Substitutions in a minibinder against a DUF126 domain

A phenylalanine projects from a helix of the target, a DUF126 domain-containing protein from Pseudomonadota, and the first two helices of an 84-residue minibinder gather around its ring.

Target sequence: MQSPTLSLTGGRGMGAPVRGPALVSGQGFGFRYDLDSTTGVISNRDHDLYGEELAGRVLVFTKPKGGMAASWALASLRDRGIAPLAIVFREASPIFAQGALFSGLPIMHMLEGDPCALIRTGDDVALYPTEGRIDIFR

Starting binder: SLDDIAKRVQNGKYSEKNKKIAQDYLKLMKERNPELAEKFDKIMEKYKDQGEEGEDLADEELNKVYEEPYDSVFDTIDEVLASQ

Predicted complex (target, then binder):
């Protein structure tokens, strides 16, 4: 049985537990502003994850860009089988969280410690949104 | 509107569950913060039928309006999910 290398606690979130490979940015994220919704690839050339695929990953960003468009974008990505598993923010906005609620996107934020600094792209991470906990396996 | 949001969530195994959650959330938000609910409805009506540009403008206004009730919104989300 593997113990996590590191755990982040003290957060808030919604959604069921999920586990998968992390994709980490030092920037914010918006479904309309940063993503090609047809391909599920980061299409904003100024984003530090430009060209990365979101499908099947636990995304880690500083803050959301935009708002309710998340509910429409996620539904489209799910229909195509290219949706992310969840998004972790340093701090989510209320309107983004409302959109995530309508679409069923698991999110977490307000963790003790900075998830953007402590999680690395490629880490195996397990999210427990209602417990406010992230377990990191390296 | 509430019905418009629910209709825009695409079909799937979980679409009816998400529609129910959205309806329950908006009902509780109206009970707890009628001023926020009124602003939400006015902003959505103001930008209806304006395509993606209207959606972006609505998001900008909604982000500003939702700043003050930050904790209340998250508490309402938690309560709706706990009641499922």
């Amino acid at each position: 049985m593997q113990s996590p290398t590191l755990s982040l606690t003290g957060g808030r979130g919604m959604g069921a537990p999920v586990r998968g490979p992390a994709l980490v940015s030092g920037q914010g994220f918006g479904f309309r502003y940063d993503l090609d919704s047809t391909t599920g690839v980061i299409s904003n050339r100024d984003h530090d994850l430009y060209g990365e695929e979101l499908a099947g990953r636990v995304l880690v960003f500083t803050k959301p860009k935009g708002g309710m468009a998340a509910s429409w974008a996620l539904a489209s990505l799910r229909d195509r089988g290219i949706a992310p598993l969840a998004i972790v923010f340093r701090e989510a906005s209320p309107i983004f969280a409302q959109g995530a609620l309508f679409s069923g996107l698991p999110i977490m934020h307000m963790l003790e410690g900075d998830p953007c600094a402590l999680i690395r792209t490629g880490d195996d991470v397990a999210l427990y949104p209602t417990e406010g906990r992230i377990d990191i396996f390296r | 509107s509430l019905d418009d949001i629910a209709k825009r969530v695409q079909n799937g195994k979980y679409s009816e569950k998400n529609k129910k959650i959205a309806q329950d959330y908006l009902k509780l938000m109206k009970e707890r913060n009628p001023e926020l609910a009124e602003k939400f409805d006015k902003i959505m009506e103001k930008y209806k039928d304006q395509g993606e540009e209207g959606e972006d403008l609505a998001d900008e206004e909604l982000n500003k309006v939702y700043e003050e009730p930050y904790d209340s919104v998250f508490d309402t989300i938690d309560e709706v999910l706990a009641s499922q």

That residue is the target's Phe102. The binder's long fourth helix runs across the rest of the site, from the target's Arg32 past Met68, Ile95 and Pro94 to Met14. All structures and binding changes here are a computational model's predictions, and none has been observed experimentally.

Each variant is compared with the reference, the best design so far, which is initially the starting binder. Substitutions are always in the binder, and the residues they are said to contact belong to the target.

1. Glu52, in the binder's fourth helix, lies against the target's Arg32 and forms a salt bridge with it. What does Glu52Trp do? Result: Predicted affinity is lower, so the reference stays. Tryptophan still rests on Arg32, but the salt bridge is gone. An aromatic ring can pair with arginine, yet here that seems a poor exchange for an opposite charge.

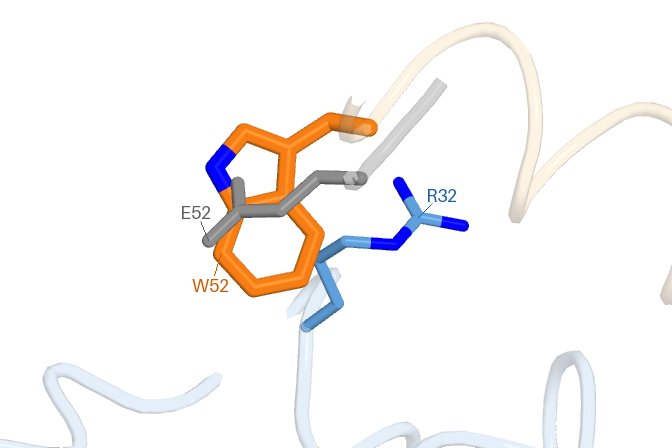
Glu52Trp beside the target's Arg32, with the old side chain gray, the new one orange and target residues blue. Dashes in these pictures mark polar contacts in a single prediction; the text follows the consensus of the predictions, so the two can differ.

2. Gln10, in the first helix, has no lasting contact with the target. How does Gln10Thr fare? Result: Computed binding is essentially unchanged, and the substitution is dropped. Threonine only grazes Ser71 and Phe102. Binder Val9 gains contacts with Met68 and Ser71, while binder Phe40 loses Met68, so gains and losses may cancel.

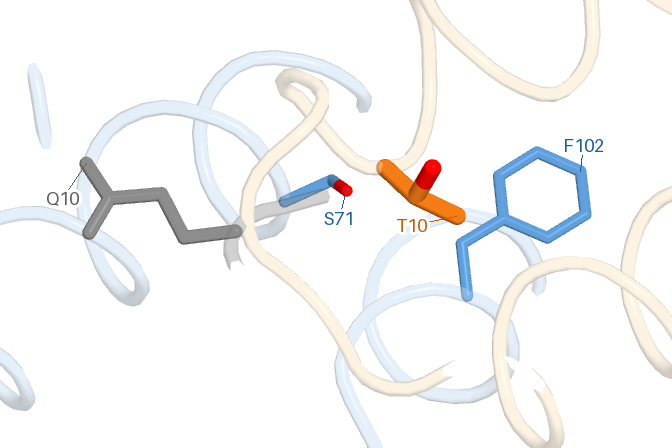
Gln10Thr near the target's Ser71 and Phe102, with the old binder laid onto the new pose.

3. Arg8 in the first helix rests on the target's Trp72. In the fourth, Leu62 touches Met68 and Ile95, and Ile77 touches Met14, Ala97 and Leu101. What follows from Arg8Val + Leu62Asp + Ile77Ala? Result: The variant scores far below the reference. Val8 keeps Trp72. Asp62 hydrogen-bonds to the backbone of Ile95 but loses Met68, and Ala77 no longer reaches Ala97. Placing a charge on one nonpolar patch and shrinking the side chain on another are both plausible costs, though their shares cannot be separated.

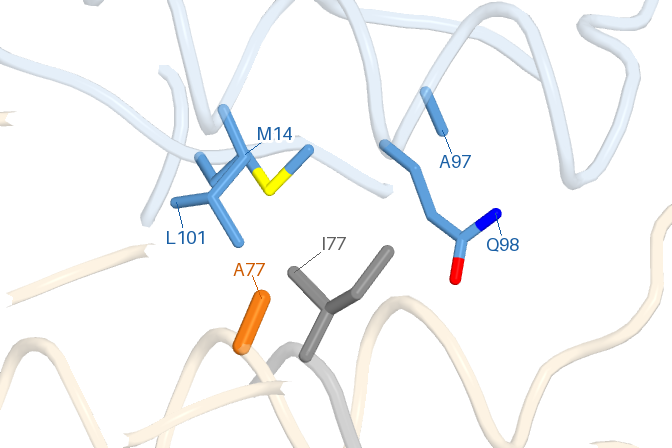
Ile77Ala with the target's Met14, Ala97, Gln98 and Leu101.

4. Asn18, in the second helix, hydrogen-bonds to the backbone of the target's Ser103. How does Asn18Asp compare? Result: The substitution is expected to hurt binding and is not kept. Aspartate makes no stable contact. Although similar in shape, it lacks asparagine's amide donor, which probably served a backbone carbonyl.

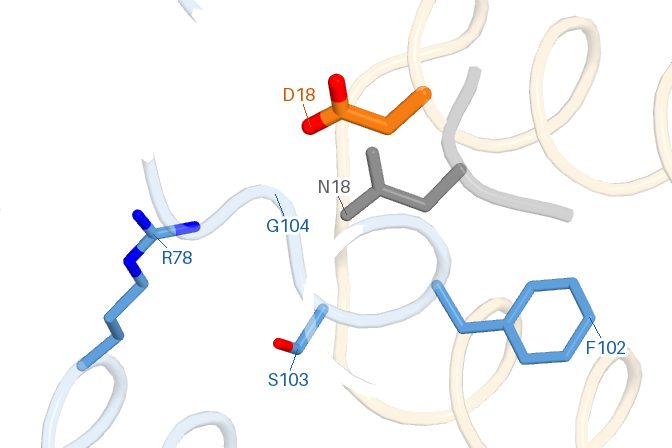
Asn18Asp with the target's Arg78, Phe102, Ser103 and Gly104.

5. Asp78, late in the fourth helix, forms a salt bridge with the target's Arg12. What is the effect of Asp78Tyr? Result: Predicted affinity stays about level, and the reference stands. Tyrosine lies against Arg12, and binder Asp75 also loses its bridge to that arginine. Either the ring compensates or these charge pairs contribute little.

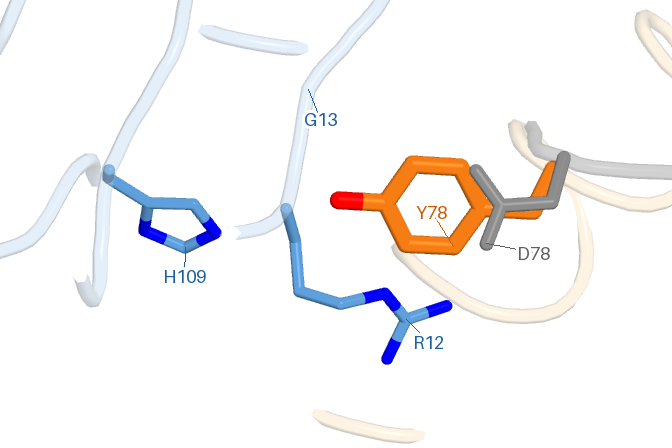
Asp78Tyr with the target's Arg12, Gly13 and His109.

6. Gln10 has no regular partner on the target. What happens with Gln10Asn, one methylene shorter? Result: The variant scores about even with the reference and is set aside. Asn10 hydrogen-bonds to the backbone of Phe102, and binder Leu2 and Ala6 also reach that residue, while binder Asp59 loses its bond to Gly67. New contacts evidently need not bring a net gain.

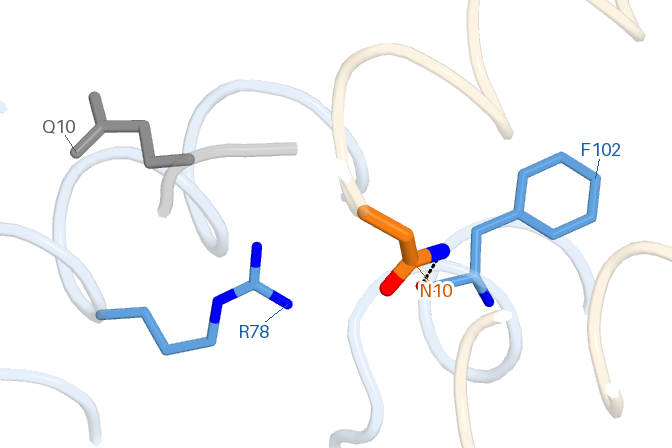
Gln10Asn near the target's Arg78 and Phe102, with the old binder laid onto the new pose.

7. Glu52 pairs with Arg32, and Leu62 touches Met68 and Ile95. Between them, binder Asp59 sits on the target's Gly66, Gly67 and Met68, hydrogen-bonding to the backbone of the last two. What does Glu52Arg + Asp59Asn + Leu62Ile do? Result: Computed binding goes down sharply, and nothing is kept. Arg52 only brushes Arg32 and Tyr33, Asn59 lacks the backbone bonds, and Ile62 loses Met68. Charge repulsion and a looser hold on the glycine loop are likely contributors, but no substitution is isolated.

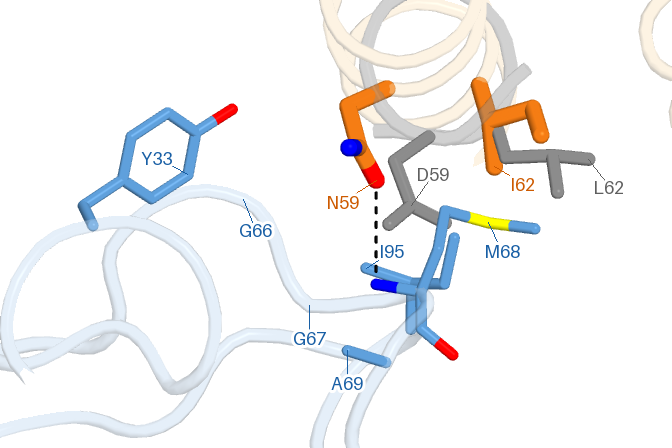
Asp59Asn and Leu62Ile with the target's Tyr33, Gly66, Gly67, Met68 and Ile95.

8. Binder Asn11 makes no persistent contact. Tyr25, in the second helix, covers the target's Gln98, Leu101 and Phe102, and Tyr66, in the fourth, covers Pro94, Ile95 and Gln98. Both tyrosines hydrogen-bond to Gln98. How does Asn11Asp + Tyr25Gly + Tyr66Phe fare? Result: It scores far below the reference, and the model cannot place it reliably on the target. New contacts therefore cannot be read. Glycine removes a whole ring and can destabilize a helix, while phenylalanine removes a hydroxyl, so losing the hold around Gln98 is a reasonable guess.

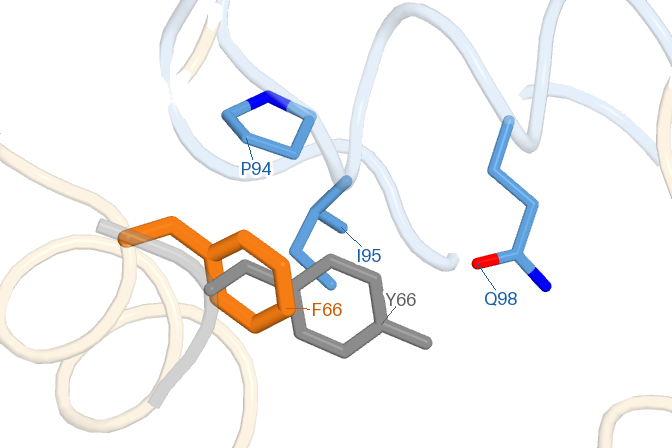
Tyr66Phe with the target's Pro94, Ile95 and Gln98.

9. Along the fourth helix, Tyr70 lies on the target's Glu91 and Pro94, hydrogen-bonding to Glu91 and the Ala92 backbone. Val73 touches Pro94, and Leu81 touches Met14 and Leu101. What comes of Tyr70Lys + Val73Ile + Leu81Gln? Result: Little change in affinity is expected, so the reference remains. Lys70 forms a salt bridge with Glu91, and both it and Ile73 touch Pro94. Gln81 keeps Met14 but trades Leu101 for Thr130. A useful charge pair may be offset by poorer nonpolar packing.

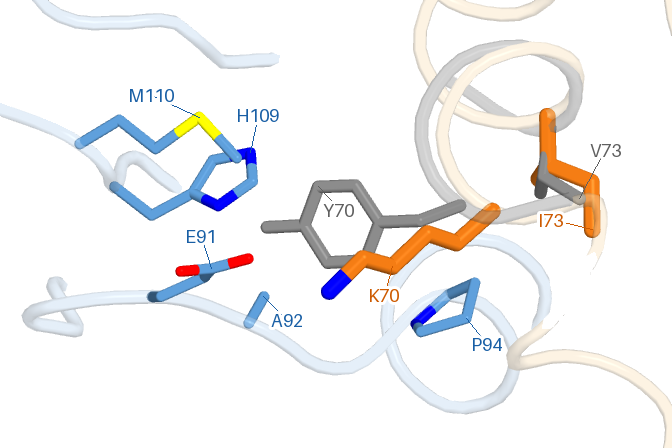
Tyr70Lys and Val73Ile with the target's Glu91, Ala92, Pro94, His109 and Met110.

10. Gln10 lacks a steady partner, binder Asp56 forms a salt bridge with Arg32, and Tyr70 engages Glu91, Ala92 and Pro94. What does Gln10Glu + Asp56Glu + Tyr70Pro do? Result: The combination is expected to reduce affinity and is discarded. Glu10 stays unengaged, Glu56 touches Arg32 without the bridge, and Pro70 just skims Pro94. The lost polar contacts could explain this, as could proline distorting the helix.

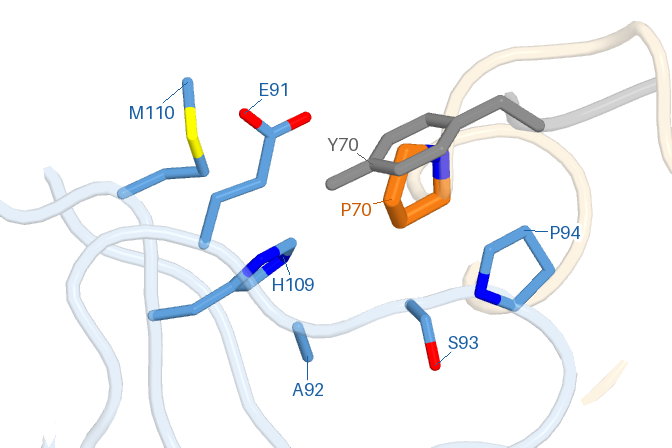
Tyr70Pro with the target's Glu91, Ala92, Ser93, Pro94, His109 and Met110.

11. Glu52 still has its salt bridge to the target's Arg32. What is the effect of Glu52Lys alone? Result: Computed binding goes down, leaving the reference in place. Lysine scarcely reaches Arg32. Since neutral tryptophan also hurts the prediction, the missing attraction may be explanation enough, with repulsion a possible addition.

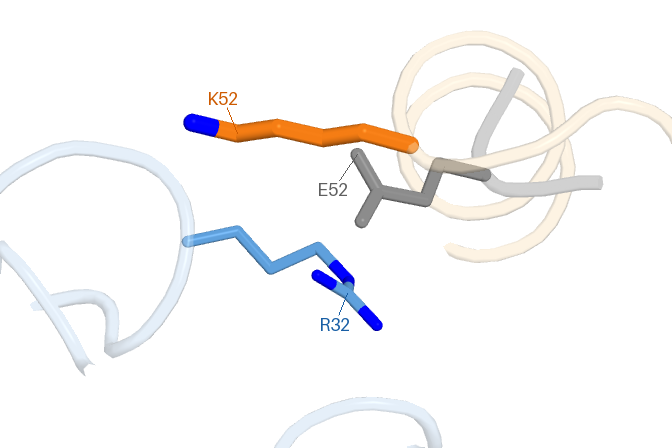
Glu52Lys beside the target's Arg32.

12. Tyr25 spans the target's Gln98, Leu101 and Phe102, while Glu52 pairs with Arg32 and Asp75 with Arg12. How does Tyr25Asp + Glu52Ile + Asp75Glu compare? Result: Predicted affinity is much lower, no dependable bound arrangement emerges, and the variant is dropped. Aspartate would put a charge against nonpolar side chains, and isoleucine cannot form a salt bridge. Variant 8 also lacks both Tyr25 and a reliable placement, which suggests, without proving, that this ring anchors the binder.

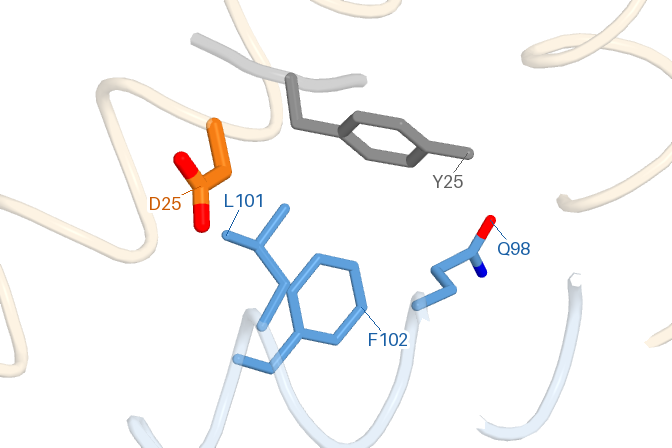
Tyr25Asp with the target's Gln98, Leu101 and Phe102, the variant laid onto the earlier design's pose.

13. Tyr70 hydrogen-bonds to Glu91 and the Ala92 backbone and rests on Pro94. What does Tyr70Arg do? Result: It is expected to enhance affinity, and this variant becomes the reference. Arginine forms a salt bridge with Glu91 while staying against Pro94. Elsewhere, binder Phe74 gains Met110 and Ile77 loses Met14. A long cationic side chain probably suits an acid next to a nonpolar ring. Lysine makes the same pair in variant 9, where its companions may mask a benefit.

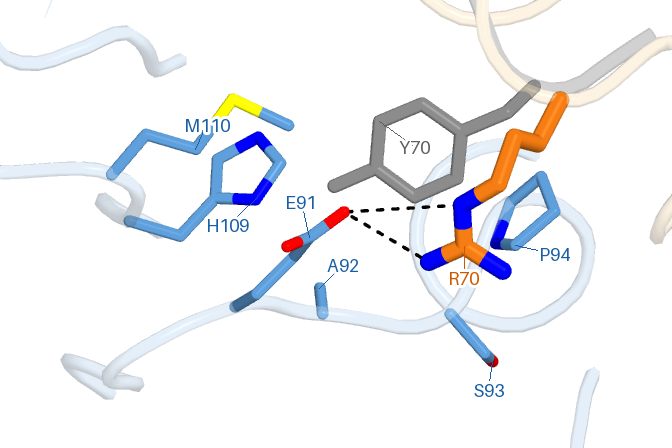
Tyr70Arg with the target's Glu91, Ala92, Ser93, Pro94, His109 and Met110.

14. In the reference, which now carries Arg70, Arg8 rests on Trp72 and Leu62 on Ile95. Tyr66 covers Pro94, Ile95 and Gln98 and hydrogen-bonds to the last. What follows from Arg8Ile + Leu62Trp + Tyr66Ile? Result: The set is expected to hurt binding severely and is not adopted. Ile8 loses Trp72, Trp62 adds no partner beyond Ile95, and Ile66 loses Gln98 entirely. Binder Asn63 also gives up its bond to the Gly66 backbone. Hydrophobicity alone seems unable to replace shape and hydrogen bonding, though the blame cannot be divided.

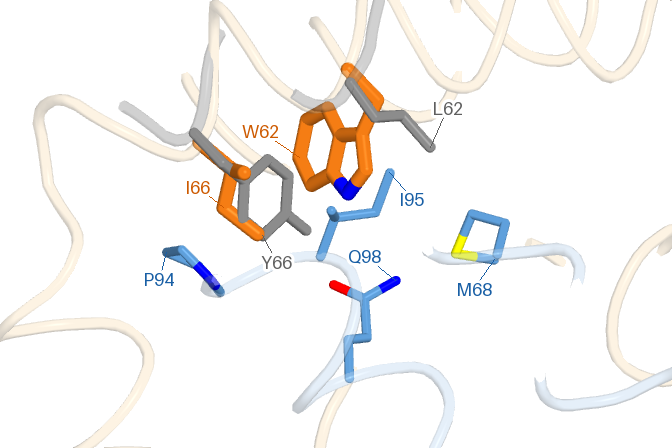
Tyr66Ile and Leu62Trp with the target's Met68, Pro94, Ile95 and Gln98.

15. Ala22, in the second helix, sits against the target's Phe102. How does Ala22Ser fare? Result: Computed binding hardly moves, and alanine is retained. Serine keeps the contact, and binder Ala6 also meets Phe102. The added hydroxyl is apparently small enough to fit but offers no advantage.

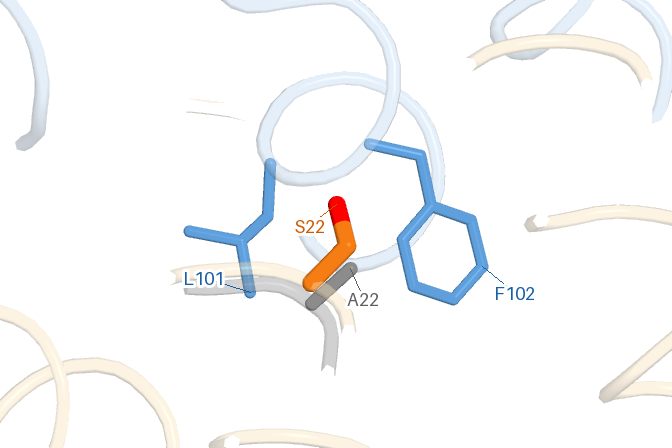
Ala22Ser with the target's Leu101 and Phe102.

16. Val9, in the first helix, only grazes the target's Ser71, Phe102 and Ser103. Phe40, in the third, touches Met68, and Pro69, in the fourth, has no consistent contact. What does Val9Ile + Phe40His + Pro69Ser do? Result: Predicted affinity is higher, and all three substitutions enter the reference. Ile9 settles against Phe102, His40 keeps Met68, and Ser69 stays clear of the target. Binder Tyr14 gains a hydrogen bond to the Ser71 backbone, Glu67 reaches Pro94, and Asp59 takes up a salt bridge with Arg32 as Glu52 loses its own. Isoleucine may fill a gap, and removing proline may relax the helix, but neither is tested alone.

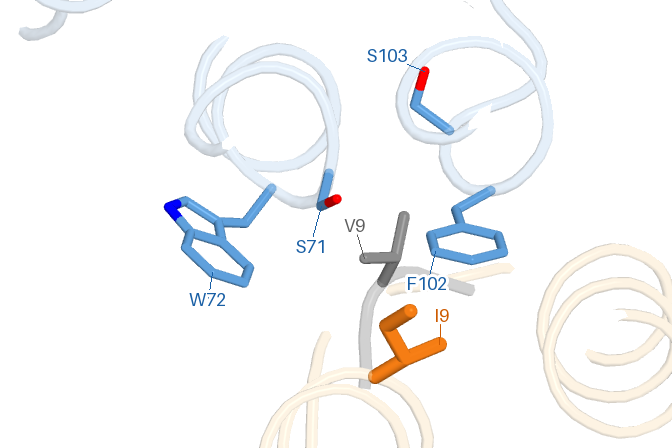
Val9Ile with the target's Ser71, Trp72, Phe102 and Ser103.

The best design overall is variant 16, carrying Val9Ile + Phe40His + Pro69Ser + Tyr70Arg. Its predicted affinity is far higher than that of the starting binder, and its interface is modelled with confidence.

Final binder: SLDDIAKRIQNGKYSEKNKKIAQDYLKLMKERNPELAEKHDKIMEKYKDQGEEGEDLADEELNKVYEESRDSVFDTIDEVLASQ

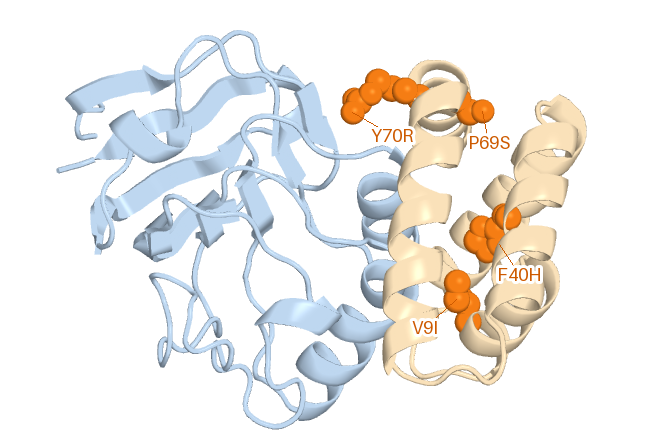
The whole final complex, with the target pale blue, the binder pale orange and side chains that differ from the start as orange spheres.

The predictions favor a binder that covers the target's nonpolar surface closely. Binder Ile5, Ile9, Tyr14, Tyr25, Leu26 and a small residue at position 22 surround the target's Phe102. Leu62 covers Met68 and Ile95, while Phe74 and Ile77 continue the nonpolar strip over Pro94, Ala97 and Leu101. Tyrosines at binder positions 25 and 66 appear well suited, combining ring packing with hydrogen bonds to the target's Gln98, although the evidence for them and for Leu62 comes from combined substitutions.

Around this core, the predictions favor matched polar groups: arginine at binder position 70 for the target's Glu91, a hydrogen-bond donor at 18, and acids at 52, 55, 56 and 59 toward the target's Arg32, even though the partners of that arginine shift. Binder positions 10 and 78 look tolerant of the changes tried. The predictions argue against removing the negative charge at 52, placing aspartate at 18, stripping away either Gln98-facing tyrosine, putting charges on the nonpolar patches, or introducing proline at 70.